# Substitutions in a minibinder for 5-hydroxyisourate hydrolase

Target, 5-hydroxyisourate hydrolase from the Terrabacteria group: MSISTHVLDTTRGQPAPGLEVKLYRREPDGDWKDAGEGVTDADGRLPQLTDDELEAGEYRLEFATRPYFERSGLEVFYPDVSVVFNFDGGHLHVPLLLSAFGYTTYKGK

Starting minibinder: SNSAIRAITIKFEKKYGVTAEQAIKLGRIVLEDIAEFNGIDRSRLRVRLREDPEGHSLTVRVEVIQ

The two are predicted to dock like this:
Amino acid sequence: MSISTHVLDTTRGQPAPGLEVKLYRREPDGDWKDAGEGVTDADGRLPQLTDDELEAGEYRLEFATRPYFERSGLEVFYPDVSVVFNFDGGHLHVPLLLSAFGYTTYKGK
Amino acid sequence: SNSAIRAITIKFEKKYGVTAEQAIKLGRIVLEDIAEFNGIDRSRLRVRLREDPEGHSLTVRVEVIQ
């Protein structure tokens, strides 16, 4: 309920289902700690990465794009995509517009 | 400062077989996400499609109407 994503495949013009996503929180020592994970649904949505309430902090979403591109028959330029951002609580939507040779992400509320 | 989305641009390469219809449909999905998660009334959002002059790509913009 605190961080969600939506992955759209802009190379093939469709949602990106079955894409594994992991969430990490940066600890004071600089290391990343597991904070959630999931797999995008048939519409490319991942509405919840954890059942827990997330603390404010620095977070990283990691998109496992290699397996996605491989089963899609596309060349793998991005073996993974990671997006680091600040989370100040509430609900935050962080979508990924993914192509084989570029991507865009932007802040949802 | 508080940033608000003014436009999201999506480029599609036609060599991968993406049609104008598919591109517009994806643009509408982005429009719905922006309406839901950025709290912008759907009536203030639009999807526009443009093909580049040479015919290699399609560009969809999801933009806020003033």

All structures and effects described here are computed predictions, and no binding has been measured.

## Loop and helix contacts

The first design substitutes V18L in a binder loop and is a poorer predicted binder than the starting sequence. Valine only grazes the target's T11, R12 and G13, whereas leucine rests against R12 and G13. The closer contact does not explain the decline, and V18 stays.

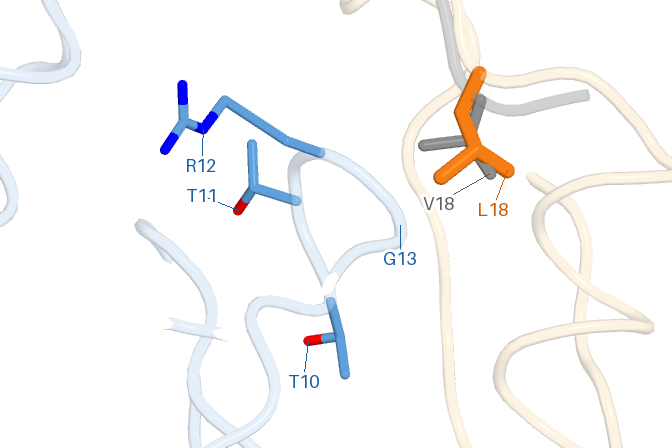
V18L beside target T10, T11, R12 and G13, with the old side chain gray, the new one orange and target residues blue. Each close-up shows one of several predicted models, with close polar atoms joined by dashes; a bond that most other predictions lack is treated as absent in the text.

Combining K11S in strand 1 with L26W in helix 1 gives a far poorer predicted binder, with no reliable placement on the target. K11 hardly reaches the target's T10, but L26 nestles among its L8, T10, G13 and Q14. Tryptophan may be too bulky there, although the paired substitutions cannot be separated.

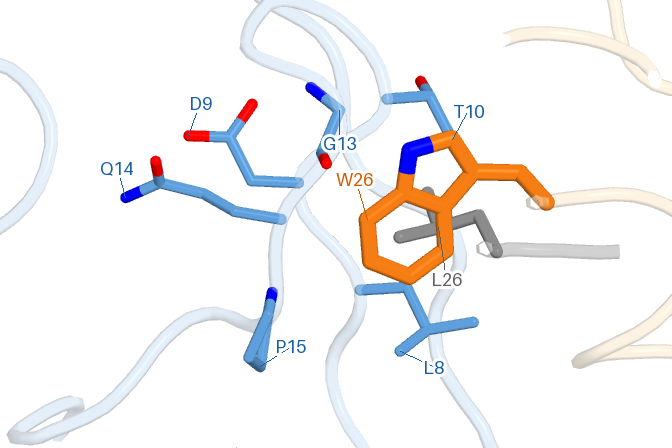
L26W with target L8, D9, T10, G13, Q14 and P15.

The helix 1 pair I29V/D33E makes a poorer predicted binder. Valine still touches the target's L8. Glutamate keeps aspartate's hydrogen bonds to target H6 and H93 and also leans on H93, but the salt bridge to target R45 disappears. Either that loss or the smaller hydrophobic side chain could be responsible.

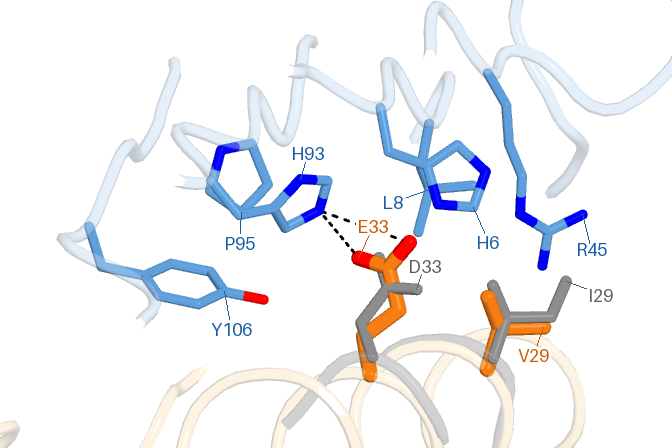
I29V/D33E with target H6, L8, R45, H93 and Y106.

With I5N/Y16M, both in loops, the design is a much poorer predicted binder. Polar asparagine gives up isoleucine's contact with the target's Y106. Methionine retains tyrosine's contact with target T11 but no longer meets the ring of F101. Both substitutions remove packing against an aromatic residue, a plausible cost. The starting sequence remains the parent.

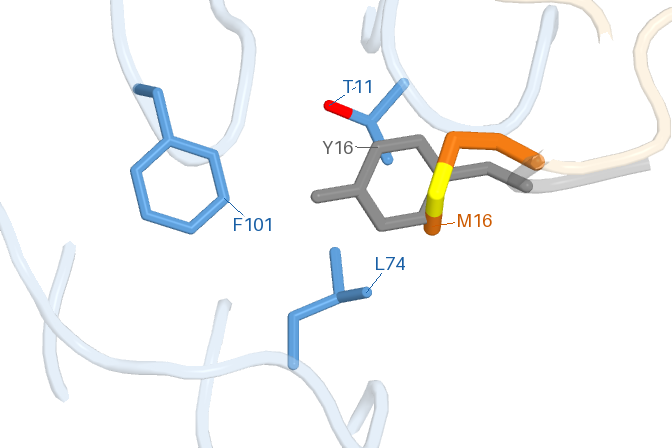
Y16M with target T11, L74 and F101.

## Helix 1 and the N-terminal loop

N38Q, in helix 1, yields a better predicted binder. Asparagine hydrogen bonds to the backbone of target K107 and lies against G108, while the longer glutamine only brushes K107, G108 and K109. These lighter contacts do not account for the gain. The parent sequence now carries Q38.

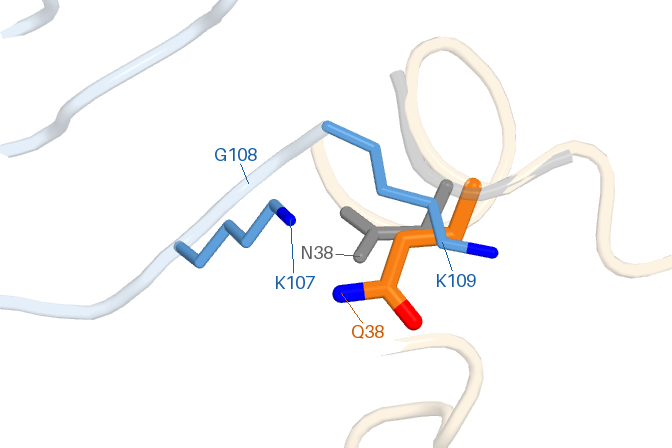
N38Q with target K107, G108 and K109.

Next comes L26M/F37L, also in helix 1, a far poorer predicted binder than the new parent. Methionine keeps leucine's contacts with target L8, G13 and Q14 but misses T10. At position 37, phenylalanine meets the target's H91 and H93, and leucine reaches only H93. Binder Q22 also loses its hydrogen bond to the target's R12 backbone. Hydrophobicity is conserved at both positions, suggesting that shape matters at one or both.

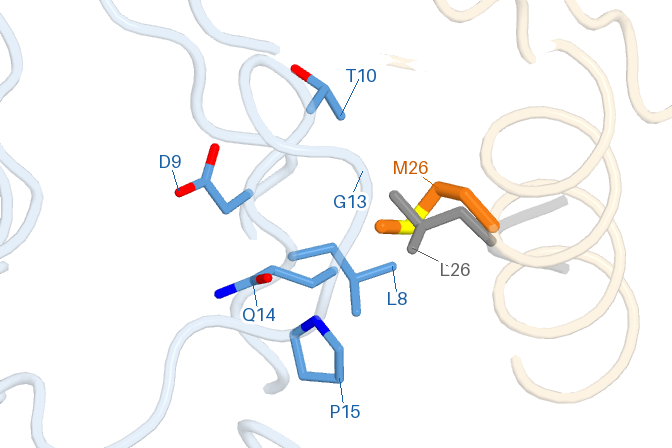
L26M with target L8, T10, G13 and Q14.

The single substitution L26Y likewise produces a much poorer predicted binder. Tyrosine hydrogen bonds to the target's T10 and L8 backbone, and new bonds link binder D33 to target H93 and binder F37 to target K109. However, binder I10 leaves target T10, and the bond from binder Q22 to target R12 breaks. The larger ring probably shifts the binder, disturbing its neighbours' fit.

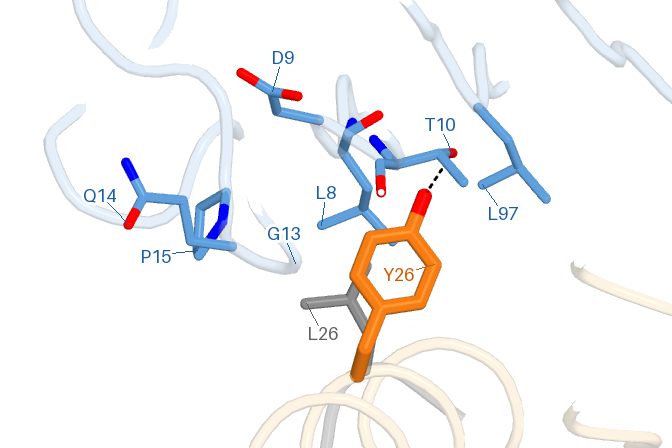
L26Y with target L8, D9, T10, G13 and Q14.

In the binder's N-terminal loop, S3Y/I5V gives a better predicted binder. S3 has no lasting target contact, but Y3 makes a backbone hydrogen bond to target K107. V5 preserves isoleucine's contact with target Y106 and adds a backbone-to-backbone bond with K107, while binder A4 settles against target K107 and K109. The gain seems to come from the main chain lying along the target's tail. Both substitutions join Q38 in the parent sequence.

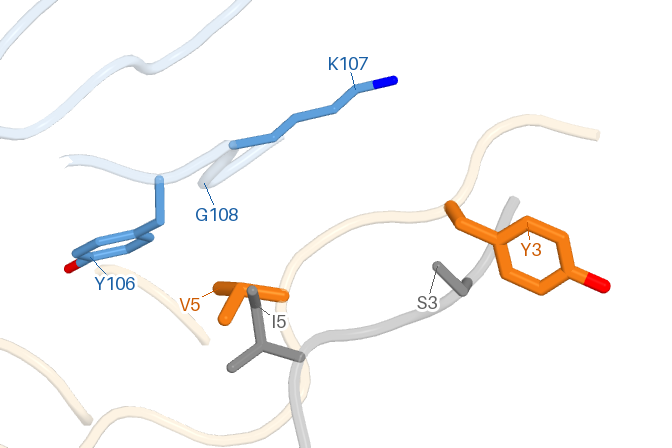
S3Y/I5V with target Y106, K107 and G108.

## Around the target's R12 loop and C-terminal tail

V18F/Q22K, spanning a loop and helix 1, is a far poorer predicted binder. In this parent, V18 touches the target's R12 and G13, while phenylalanine contacts T10, T11 and G13. Lysine loses glutamine's hydrogen bond to the target's R12 backbone and its contact with G13, and it brings a positive charge near that arginine. Crowding, the lost bond or repulsion could each contribute.

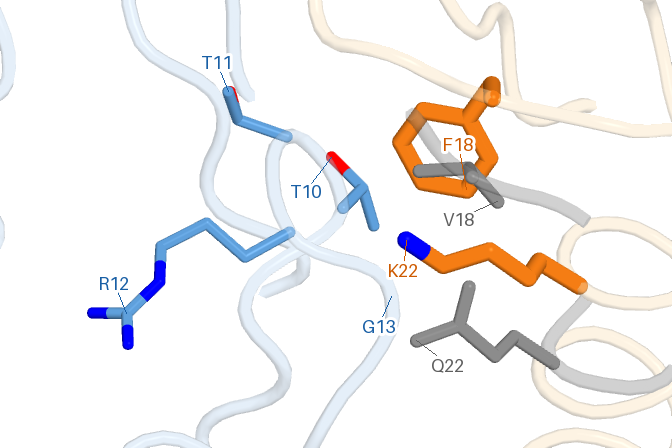
V18F/Q22K with target T10, T11, R12 and G13.

Substituting F37H in helix 1 results in a much poorer predicted binder. Histidine stays against the target's H93 and adds contact with G108 and hydrogen bonds to the K109 backbone. Meanwhile, binder Y3 loses its bond to target K107, and binder A4 leaves K107 and K109. The polar ring may engage the tail at the N-terminal loop's expense.

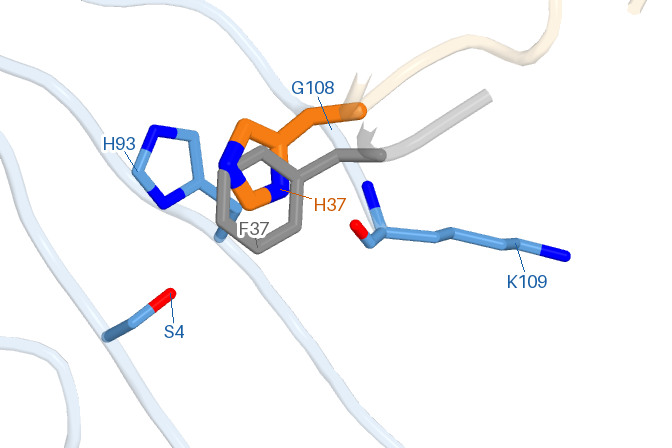
F37H with target S4, H93, G108 and K109.

At the adjacent position, Q38H also makes a far poorer predicted binder. Glutamine here rests on target K109, and histidine touches G108 as well. The same contacts of binder Y3 and A4 vanish, suggesting that a rigid ring interferes with the way the tail meets the loop.

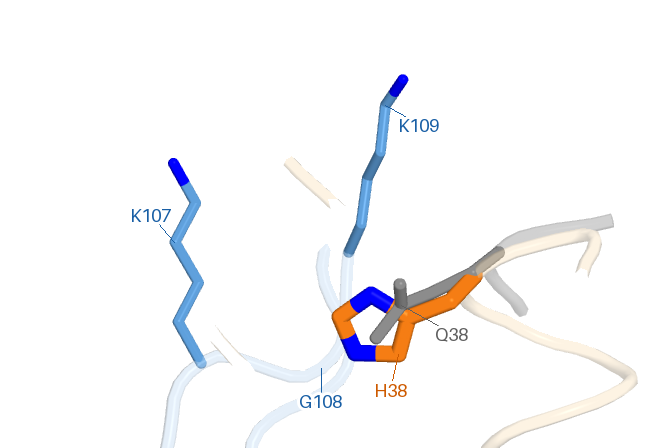
Q38H with target K107, G108 and K109.

After N2S, in the N-terminal loop, the design is a comparable predicted binder. Asparagine only skims the target's K107 and K109, and serine makes no persistent contact, so this position appears to contribute little. The parent keeps N2.

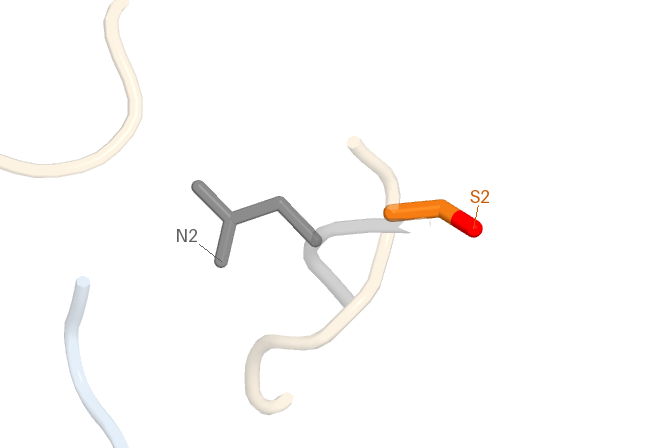
N2S, with the old binder laid onto the new pose and no target residue close enough to be drawn.

## The hydrophobic contacts and their borders

L26E in helix 1 gives a far poorer predicted binder, and the complex cannot be modelled with confidence. Leucine covers the target's L8, T10, G13 and Q14. A carboxylate in its place would probably have to shed water without finding a compensating charge.

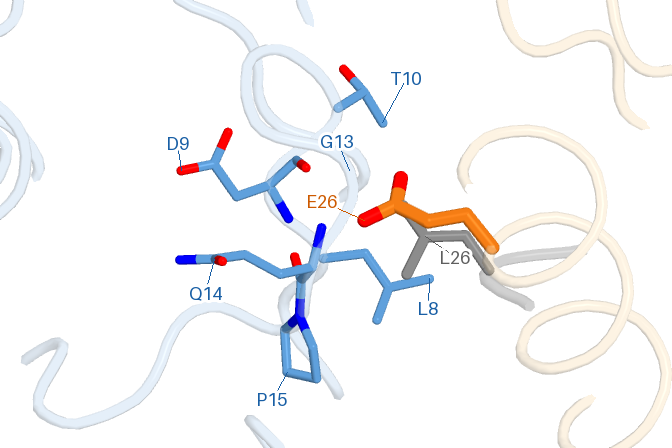
L26E with target L8, T10, G13 and Q14.

V5Y/I10Y, in the N-terminal loop and strand 1, is a much poorer predicted binder. Y10 keeps isoleucine's contacts with target T10 and L97. Y5, however, loses both valine's contact with target Y106 and its bond to K107, and binder Y3 and A4 disengage too. The lost contacts point toward position 5, but I10Y is not tested alone.

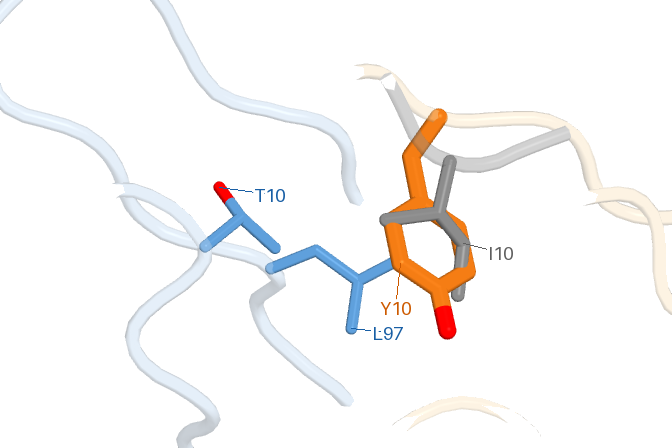
I10Y with target T10 and L97.

Two polar substitutions in helix 1, L26T/F37Q, leave a far poorer predicted binder. Threonine trades leucine's packing for a hydrogen bond to the target's G13 backbone. Glutamine remains against target H93 and bonds to H91, while binder V18 withdraws from target R12 and G13. The new hydrogen bonds apparently cannot replace the buried nonpolar surface.

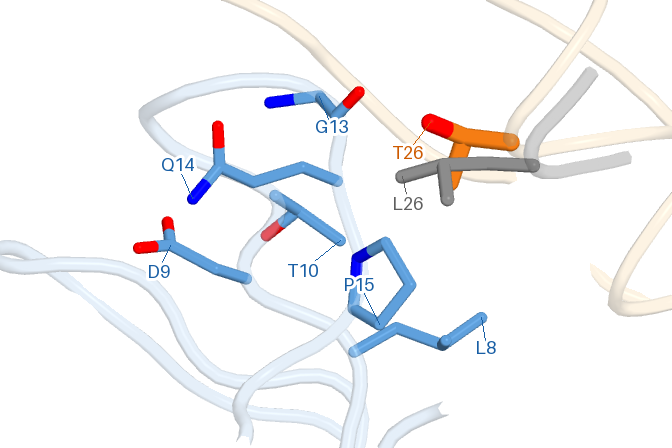
L26T with target L8, T10, G13 and Q14.

Restoring isoleucine with V5I, while keeping Y3, makes a poorer predicted binder. The side chain still touches target Y106, but the backbone bonds from binder positions 3 and 5 to target K107 disappear, along with binder A4's contacts. This isolates a contribution from valine, whose smaller size may let the main chains approach. Whether Y3 is also needed remains open.

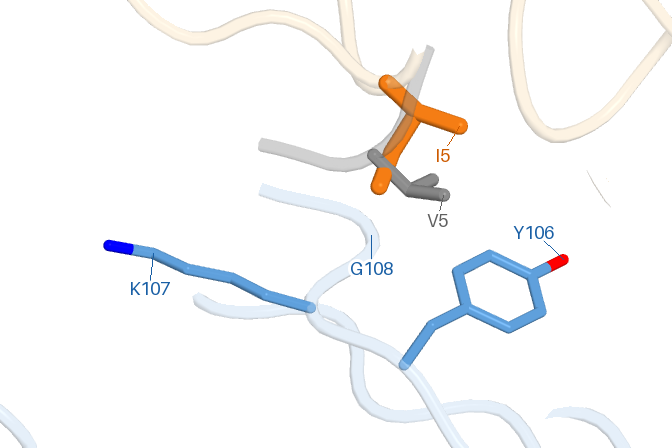
V5I with target Y106, K107 and G108.

With F37H/Q38F in helix 1, the design is a far poorer predicted binder. H37 retains contact with target H93, and F38 exchanges glutamine's contact with target K109 for H93, P95, Y106 and G108. Despite this broader reach, binder Y3 and A4 let go of target K107, and binder Q22 of target R12. F37H is already costly alone, so phenylalanine's share is uncertain.

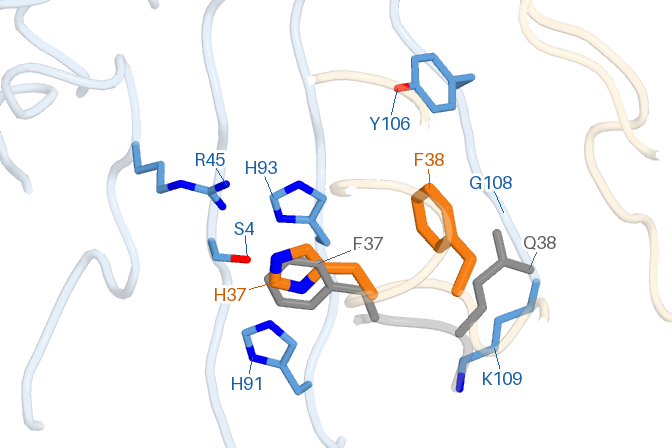
F37H/Q38F with target H91, H93, Y106, G108 and K109.

The loop substitution V18Y produces a much poorer predicted binder, with no dependable bound arrangement. Valine fits against the target's R12 and G13. Together with the leucine and phenylalanine designs, this suggests that there is little room for anything larger.

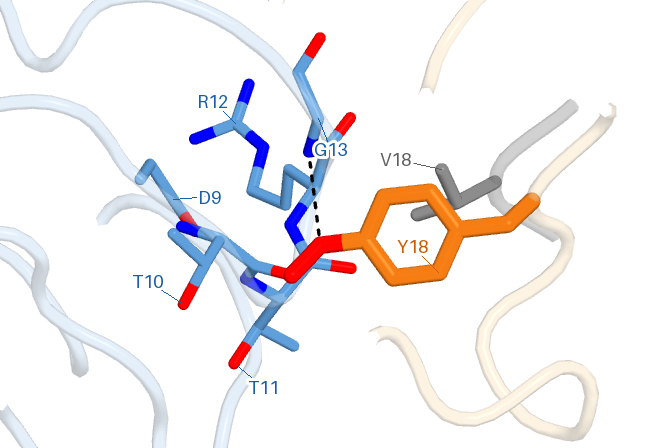
V18Y with target D9, T10, T11, R12 and G13.

I8M, in strand 1, gives a far poorer predicted binder. Methionine keeps isoleucine's contact with target Y106 and extends to L97, but binder Y3, A4 and V5 all lose their hold on target K107. Beta-branched isoleucine may steady the strand and the preceding loop better than flexible methionine does. The parent sequence is retained.

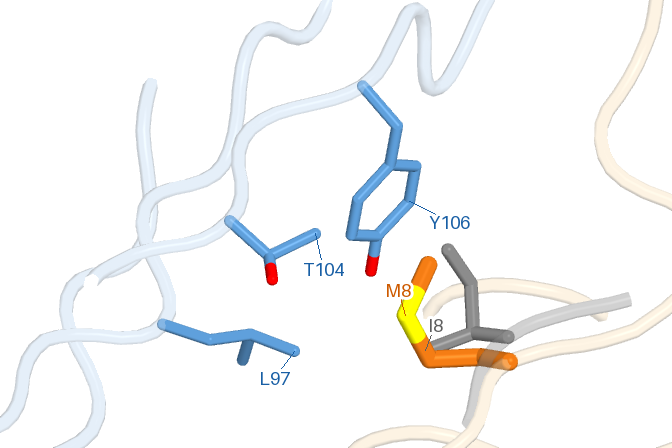
I8M with target L97, T104 and Y106.

## What this target asks of a binder

The best design overall carries S3Y/I5V/N38Q. It is a far better predicted binder than the starting sequence, and its interface is modelled with confidence.

Final sequence: SNYAVRAITIKFEKKYGVTAEQAIKLGRIVLEDIAEFQGIDRSRLRVRLREDPEGHSLTVRVEVIQ

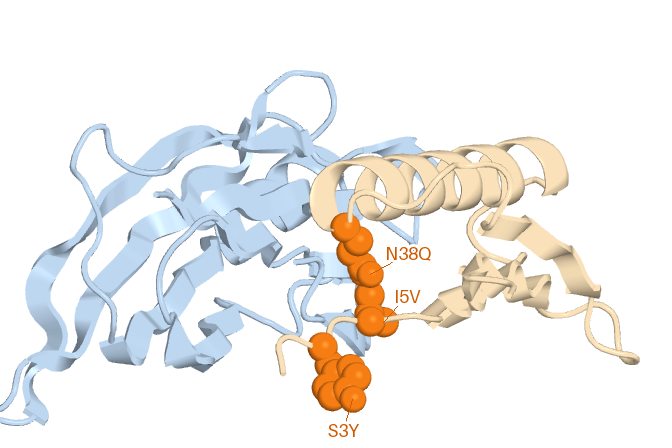
The final complex, with the target pale blue, the binder pale orange and side chains that differ from the start as orange spheres.

The predictions favor compact hydrophobic side chains over the target's L8, T10 and L97, supplied by binder I10, L26 and I29, with F12 alongside. Leucine at position 26 is preferred to both the aromatic and the charged replacement tested alone. Around the target's R12 loop, the favored design has a small V18, a Q22 amide bonded to the target backbone, and Y16 against target T11 and F101. At the target's H6 and H93, it offers the short carboxylate of D33 and the nonpolar ring of F37, respectively.

Along the target's tail, the predictions favor backbone hydrogen bonds from binder positions 3 and 5 to K107, with V5 and I8 against target Y106 and a flexible Q38 beside target K109. They disfavor bulk at binder positions 5 and 18, histidine at 37 or 38, and new contacts gained at the expense of those backbone bonds.